# Designing a minibinder for a *Clonostachys* cupin domain

The target is a cupin type-2 domain-containing protein from *Clonostachys*.

Target sequence: MAAPVSVPDVIASITSHWSPHLVATTNDHDVKVVKIDGAFIWHAHQNTDELFYLISGKLTMEMEEGAALGGARAETRKILMKPGDMFNVPKGVRHRPVAEDAVIMVIEKEDTVNTGDQVDSERTRVDKDAR

Starting binder: DEEKEERRRLVSMLSDDMLKLLAAAMAGRSSYADIPKSSSIEFTLTIGGKRMEVLVEPKKDENGEDYFEFNFKRYNPDKPPPDPYDLIETRELR

Backbone model:
Amino acid sequence: MAAPVSVPDVIASITSHWSPHLVATTNDHDVKVVKIDGAFIWHAHQNTDELFYLISGKLTMEMEEGAALGGARAETRKILMKPGDMFNVPKGVRHRPVAEDAVIMVIEKEDTVNTGDQVDSERTRVDKDAR
Amino acid sequence: DEEKEERRRLVSMLSDDMLKLLAAAMAGRSSYADIPKSSSIEFTLTIGGKRMEVLVEPKKDENGEDYFEFNFKRYNPDKPPPDPYDLIETRELR
């Protein structure tokens, strides 16, 4: 019989930024908590969505989107998140989180690698099992 | 100043209808009316070789009716974080 996982206790135990901590699984999805600061790399997950929940701190989700009209070009969409906001990044969309001392929860399919389509990235991290 | 006035002139070349189309595209929607009123979006904009940031914020008027406030900003390296931008222009669109 499983006991509840204290997300605050897991957060308190985290010693490194960008180190995903697995806190729950449900069906074929993982729930992870991560401390983040600064900008991650641009990446995409071709076959899975990535659902973000901002627990604390500041987070901007940068998304590669573009439009041109009447001599004007719009690029890079930025989603400004507040603590308590959820935002789903659809599969196939290139994005990067840009954070100021933030703590996030991520819900995504099992076996999702944090760097997605970026082969052999130095930013790739193995999840820590904090269940 | 002269640089700020040039950017205002470039922004004035964008009609309300053009801004609505750009905002809808950058929100991932087919029309302006479909843009969610729950959060802000921001995007980079280049006109006449000048790069700007556009912040699109949902607002409510005195009657509770929704509109969007468009803030056109330029990066100013002389200003410290967290707000290293000069405001160029504000437009309010229903």

Every structure and every binding outcome below was computed, by a model judging the interface, and none was measured.

## Strand 1 and helix 2

The first design carried F43R and T46S, both on the binder's strand 1. Following these mutations, the binder–target complex was predicted to show impaired binding, so the parent stayed as it was. In the parent, Phe43 rested against the target's Ala74, while Thr46 shared a backbone-to-backbone hydrogen bond with the target's Arg73. The model could not place either replacement reliably, so the new contacts are unknown. Arginine is charged where phenylalanine was nonpolar, which probably suits a small alanine poorly, but the pair does not show which mutation did the harm.

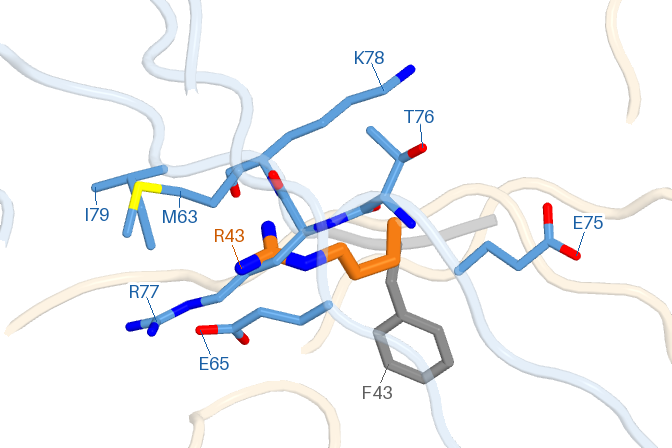
F43R laid onto the earlier design's pose, with the old side chain gray, the new one orange and target residues including Glu75, Arg77 and Lys78 in blue. Only one of the repeated predictions is pictured each time, with dashes for its possible hydrogen bonds; a bond that most other predictions lack is treated as absent in the text.

Next came M26Q, on helix 2, with K37S, in the loop before strand 1. A note on this pair: it was predicted to weaken affinity for the target, and the parent was kept. Met26 had been a busy residue, touching the target's Glu65, Gly66, Ala74, Glu75 and Arg77, and its backbone hydrogen-bonded to Arg77. Lys37 had no lasting contact with the target. The new pose was again uncertain. Glutamine is more polar than methionine, so weaker nonpolar packing may explain the drop.

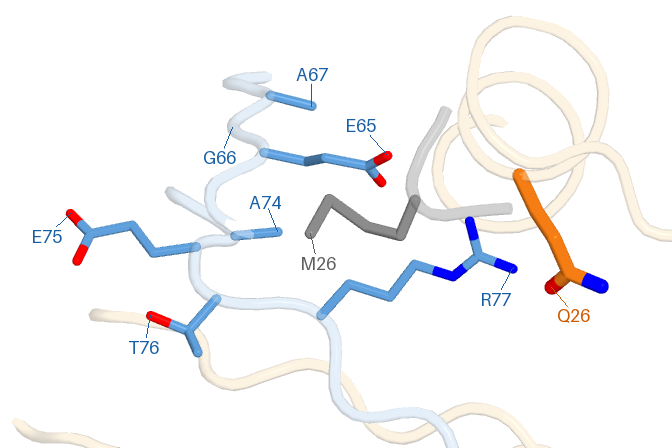
M26Q laid onto the earlier design's pose, near the target's Glu65, Gly66, Ala74, Glu75 and Arg77.

## The loop before strand 1

S38R was made alone, in the loop that leads into strand 1. It was flagged as a possible affinity gain by the predictions, and it became the new parent. Ser38 had made no lasting contact with the target. Arg38 was modelled in a salt bridge with the target's Asp85, and its backbone hydrogen-bonded to Lys82. Its neighbors joined in: Ser39 hydrogen-bonded to Asp85, and Ser40 paired backbone to backbone with Leu80 and touched it. Farther along, Thr44 lost a backbone bond with Thr76, and Leu45 lost its packing against Ala74. The likeliest reason for the gain is the new pairing of opposite charges between Arg38 and Asp85.

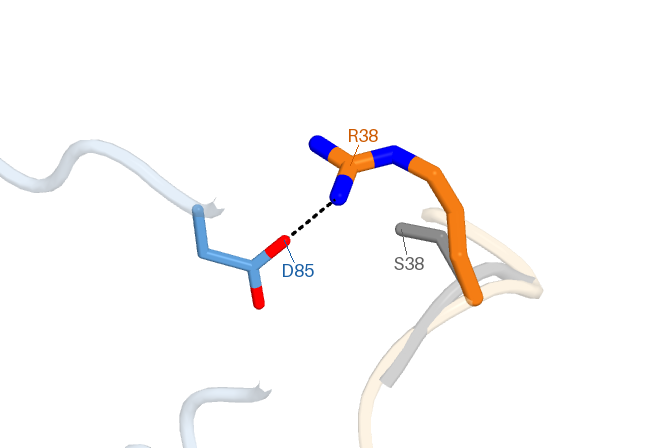
S38R, with the old binder laid onto the new pose, beside the target's Asp85.

## Helix 2 and the strand 1 backbone

The next design combined M18K on helix 2 with T46G on strand 1. Together they were predicted to leave the binder's hold on the target looser than the parent's, and neither was carried forward. Met18 had lain against the target's Leu69 and Gly70; Lys18 still reached Leu69 but not Gly70. Gly46 kept the backbone bond with Arg73 that Thr46 had made. So little changed in the contacts that they do not really explain the result.

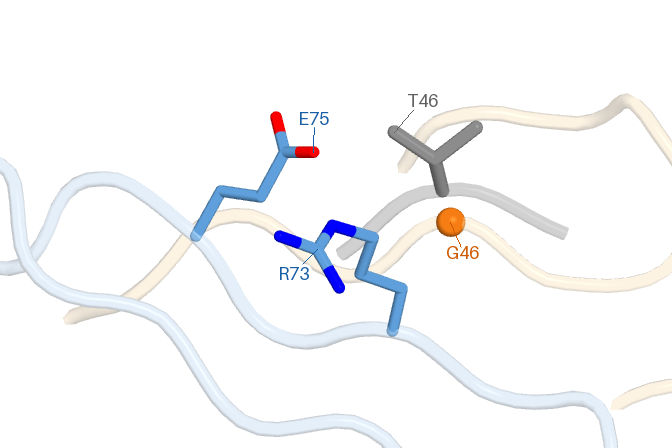
T46G, near the target's Arg73 and Glu75.

L21K, on helix 2, was then paired with E42Q, on strand 1. The status of this pair was affinity retained from the parent, as far as the model could tell, and the parent was not replaced. Both positions held their contacts: Lys21 still lay against the target's Leu69, as Leu21 had, and Gln42 kept both its packing on Lys78 and its backbone-to-backbone bond with that residue. Lysine's long carbon chain may be what let it stand in for leucine here.

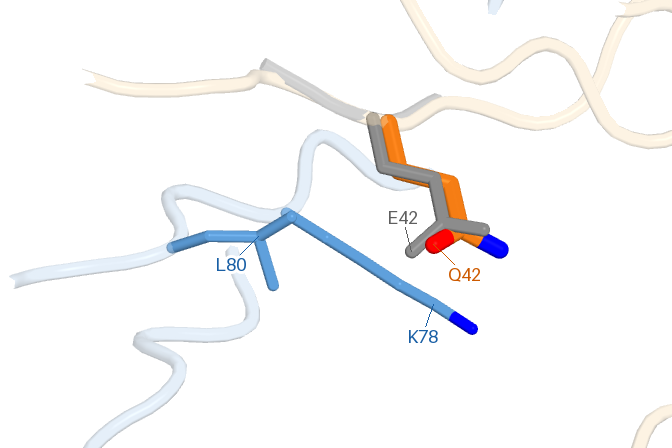
E42Q, near the target's Lys78 and Leu80.

## Helix 2 and the loop

M18Q, on helix 2, was tried with S39P, in the loop. Following these mutations, the complex was predicted to show much improved binding, and the pair was carried into the new parent. Gln18 held on to the target's Leu69 but gave up Gly70. At position 39, serine's hydrogen bond to Asp85 was replaced by proline's packing against both Ile79 and Asp85. Next door, Arg38 began packing on Lys82 while losing its backbone hydrogen bond there. Proline's nonpolar surface probably suits Ile79, but the two mutations were never separated, so neither can claim the gain.

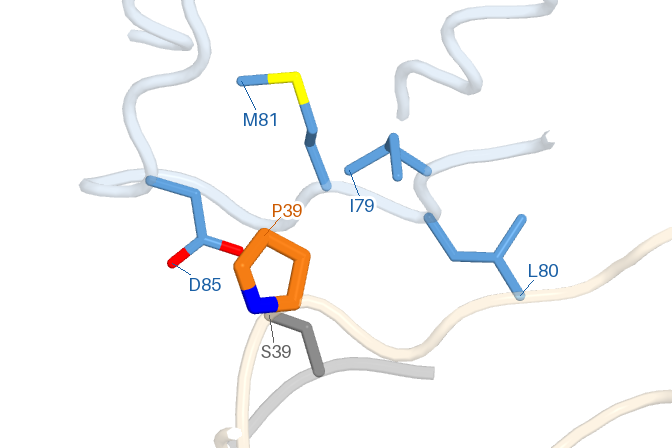
S39P, near the target's Ile79, Leu80, Met81 and Asp85.

## Where helix 2 and strand 1 meet the target

A27F, near the end of helix 2, was combined with L45R, on strand 1. The note here is of a large predicted loss of affinity, and the parent stayed. Both original residues had made only light contact, Ala27 with the target's Arg77 and Leu45 with Ala72, Arg73 and Ala74. Neither new side chain could be placed with confidence. Arg45 may have brought a positive charge too close to the target's own Arg73, though A27F could equally be to blame.

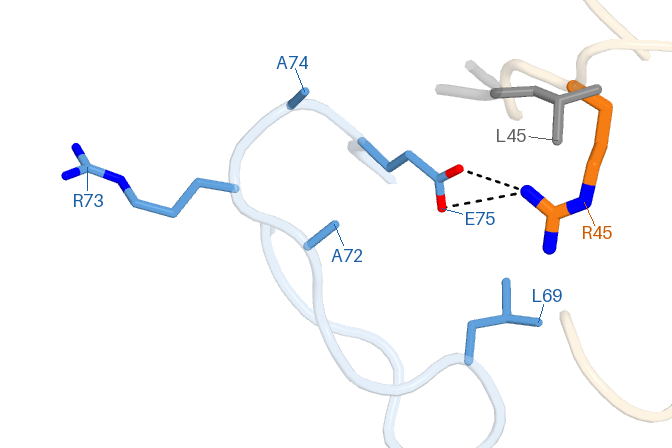
L45R, near the target's Leu69, Ala72, Arg73, Ala74 and Glu75.

F43M was made alone, so its effect can be read directly. It was flagged as a possible affinity loss, and a large one by the model's reckoning; it was dropped. Phe43 had been sitting against the target's Ala74, and the model gave no trustworthy pose for Met43. Methionine is also nonpolar, so greasiness alone does not seem to be enough; the missing aromatic ring may be what mattered.

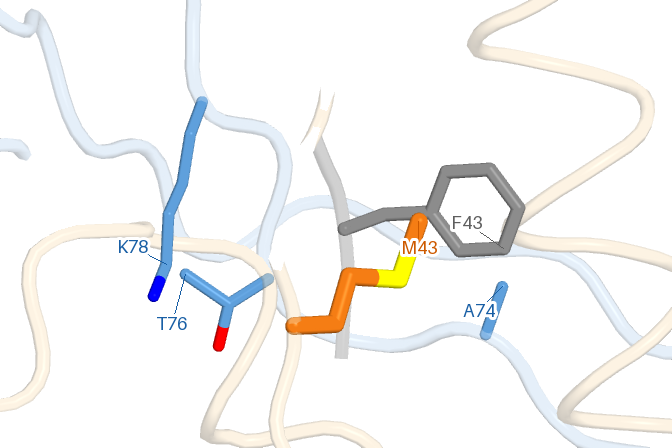
F43M laid onto the earlier design's pose, near the target's Ala74, Thr76 and Lys78.

The following design joined L22F on helix 2 to L45A on strand 1. These were predicted to leave the binder's hold on the target far looser than the parent's, which was retained. Leu22 had packed against the target's Ala67 and Leu69, while Leu45 only grazed Ala72, Arg73 and Ala74. The new contacts could not be modelled reliably. One side chain grew and the other shrank, so a change in size may have spoiled the fit, but the pair cannot say at which position.

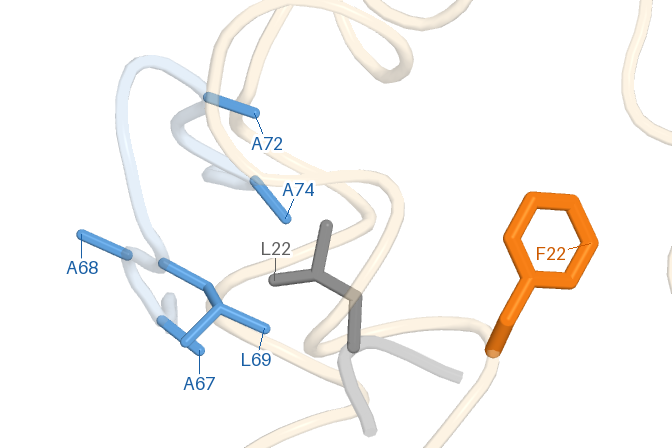
L22F laid onto the earlier design's pose, near the target's Ala67, Leu69, Ala72 and Ala74.

A25Q, on helix 2, came with F43Y, on strand 1. The status of this pair was affinity much diminished versus the parent, again by prediction, and it was set aside. Yet the contacts looked healthy. Gln25 settled against the target's Ala67, which Ala25 had only brushed, and Tyr43 still lay against Ala74. Leu14 and Leu22 gained packing on Ala72 and Ala74, and Ala27 gained a backbone hydrogen bond to Arg77. The only listed loss was Pro39's contact with Asp85. These contacts do not account for so large a drop.

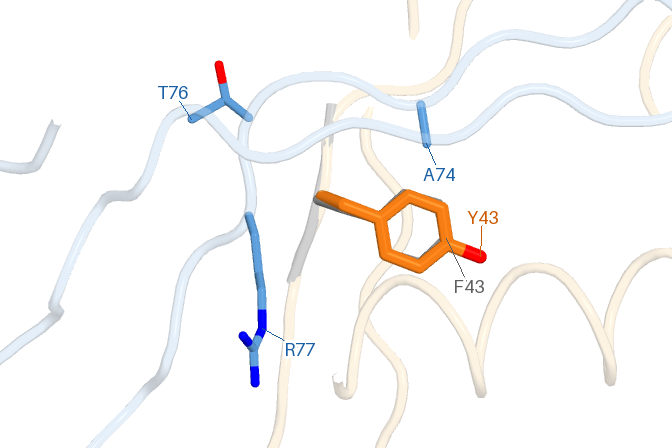
F43Y, near the target's Ala74, Thr76 and Arg77.

## The loop and strand 1 together

R38A, in the loop, was tested with E42M, on strand 1. Following these mutations, the complex was predicted to show badly impaired binding, and the parent was kept. Arg38 had packed on the target's Lys82, hydrogen-bonded through its side chain to the backbone of Pro83 and formed a salt bridge with Asp85. Ala38 did none of this. Met42 kept Glu42's packing and backbone pairing with Lys78. Small gains by Met26 on Glu65 and Ile41 on Ile79 did not make up the difference. Losing the charge that paired with Asp85 is the likely cause, though E42M was present too.

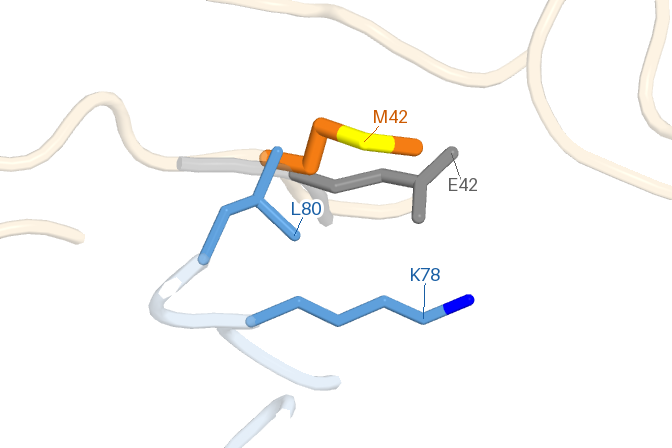
E42M, near the target's Lys78 and Leu80.

E42A and T44S were next, both on strand 1. The note on this pair is of improved predicted affinity for the target, and both were carried into the new parent. Ala42 kept the packing and backbone pairing with Lys78. Ser44 kept Thr44's backbone pairing with Glu75, added one with Thr76, and used its side chain to hydrogen-bond to Glu75's backbone. Leu45 packed on Ala74 again, while Ser40 lost its packing on Leu80. The smaller side chains may have let the strand sit better, but the gain belongs to the pair.

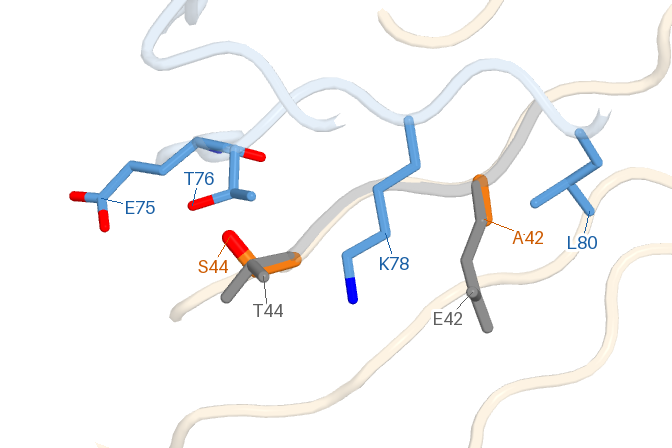
E42A and T44S, near the target's Glu75, Thr76, Lys78 and Leu80.

G28Y, in the loop after helix 2, was paired with I41E, at the start of strand 1. The predictions flagged a possible affinity loss, and a large one, so the parent stood. Gly28 had just touched the target's Arg77, and Ile41 had skimmed Lys78, Ile79 and Leu80. Neither replacement had a dependable pose. A charged glutamate is probably a poor neighbor for Ile79 and Leu80, but tyrosine's added bulk cannot be ruled out.

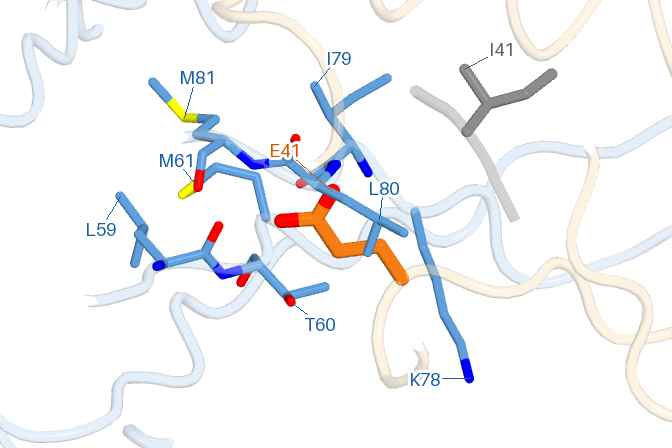
I41E laid onto the earlier design's pose, near the target's Lys78, Ile79 and Leu80.

## The loop and helix 2 revisited

P39L and S40V sit side by side in the loop. The pair was predicted to leave the binder's hold on the target looser than the parent's, and was not kept. Leu39 only grazed the target's Ile79 and lost Asp85, both of which Pro39 had packed against. Val40 kept the backbone pairing with Leu80 and added packing there. Arg38 regained a backbone hydrogen bond to Lys82 but lost its packing on Lys82 and Asp85 and its bond to Pro83's backbone. Leucine is as nonpolar as proline, so the lost contacts seem a better explanation than polarity.

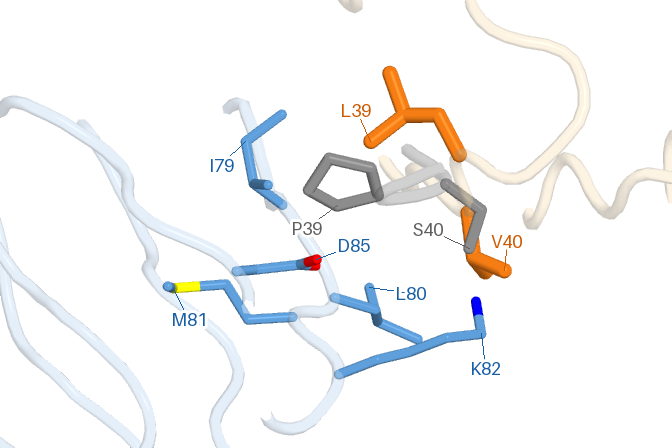
P39L and S40V, near the target's Ile79, Leu80, Lys82 and Asp85.

M26Q returned, this time with L45I on strand 1. The status was affinity much diminished versus the parent, in the model's view, and the parent remained. Met26 had packed against the target's Gly66, Ala74, Glu75 and Arg77, with its backbone bonded to Arg77, and Leu45 had packed on Ala74. The new pose was uncertain. Glutamine's polarity is again a plausible cause, though L45I may have contributed.

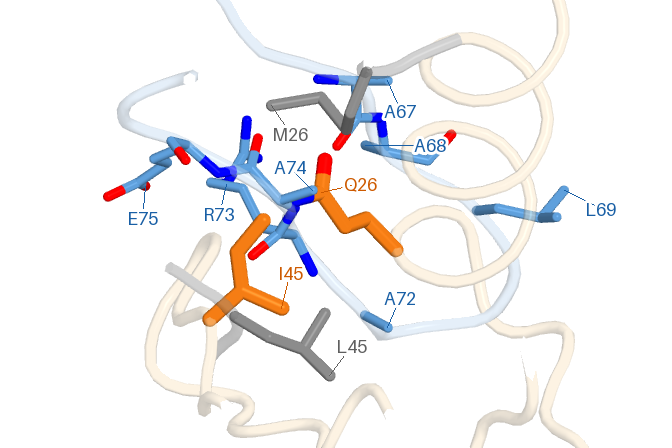
M26Q and L45I laid onto the earlier design's pose, near the target's Ala67, Leu69, Ala74 and Glu75.

R38S was made alone in the loop. Following it, the complex was predicted to show impaired binding, and the arginine was kept. Ser38 merely skimmed the target's Lys82 and Asp85, losing the salt bridge with Asp85 and the hydrogen bond to Pro83's backbone. Serine has no charge to offer Asp85, which probably explains the loss.

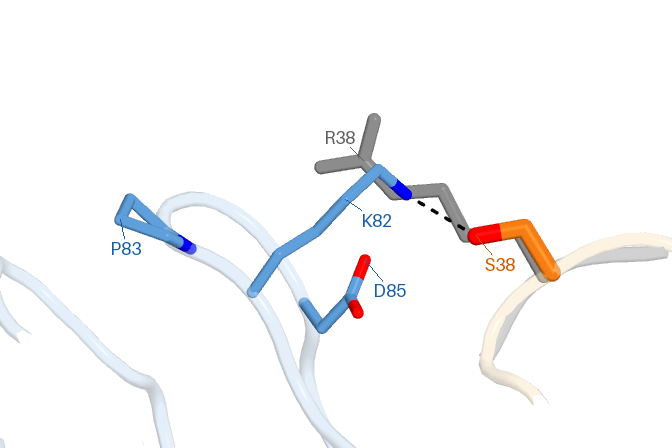
R38S, near the target's Lys82, Pro83 and Asp85.

## The best design

The overall best was the parent that carried M18Q, S38R, S39P, E42A and T44S. It was predicted to bind far better than the starting binder.

Final binder: DEEKEERRRLVSMLSDDQLKLLAAAMAGRSSYADIPKRPSIAFSLTIGGKRMEVLVEPKKDENGEDYFEFNFKRYNPDKPPPDPYDLIETRELR

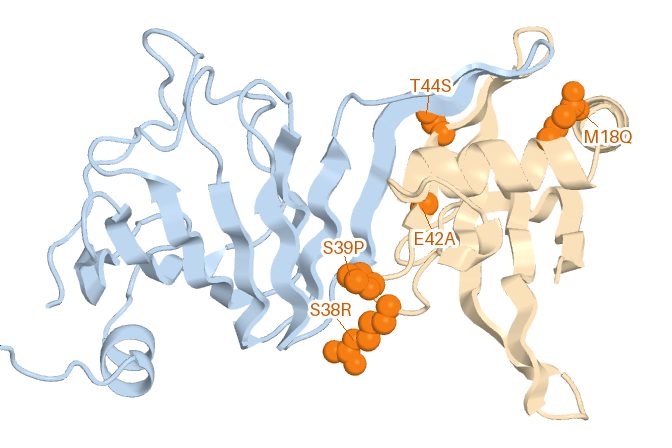
The whole final complex, with the target in pale blue, the binder in pale orange and the side chains that differ from the start as orange spheres.

## What this target wants from a binder

The predictions favor a binder with three cooperating parts. In the loop, they favor a positive charge at position 38 to meet the target's Asp85: arginine helped when added alone and cost affinity when removed alone. Proline at 39 looks useful beside Ile79, although it arrived with M18Q, and leucine there did worse alongside S40V.

On strand 1, the modelled backbone pairing with the target's residues 73 to 80 forms the core. Phenylalanine at 43 is the clearest need. Methionine alone was costly, and arginine and tyrosine also fared badly, each with a partner mutation. Leucine at 45 looks similarly hard to replace, since arginine, alanine and isoleucine all came with large losses, though never alone. Positions 42 and 44 appear to accept small side chains, alanine and serine, as a pair.

On helix 2, methionine at 26 and leucine at 22 are the side chains to keep, with the caution that their replacements were only tested in pairs. Positions 18 and 21, near Leu69, seem more forgiving: glutamine at 18 was part of a strong gain, and lysine at 21 part of a neutral pair.

What to avoid, on these predictions, is trading away Arg38's charge, putting a charge at 41, 43 or 45, or making 26 polar. A preserved contact is also no guarantee, as F43Y with A25Q showed.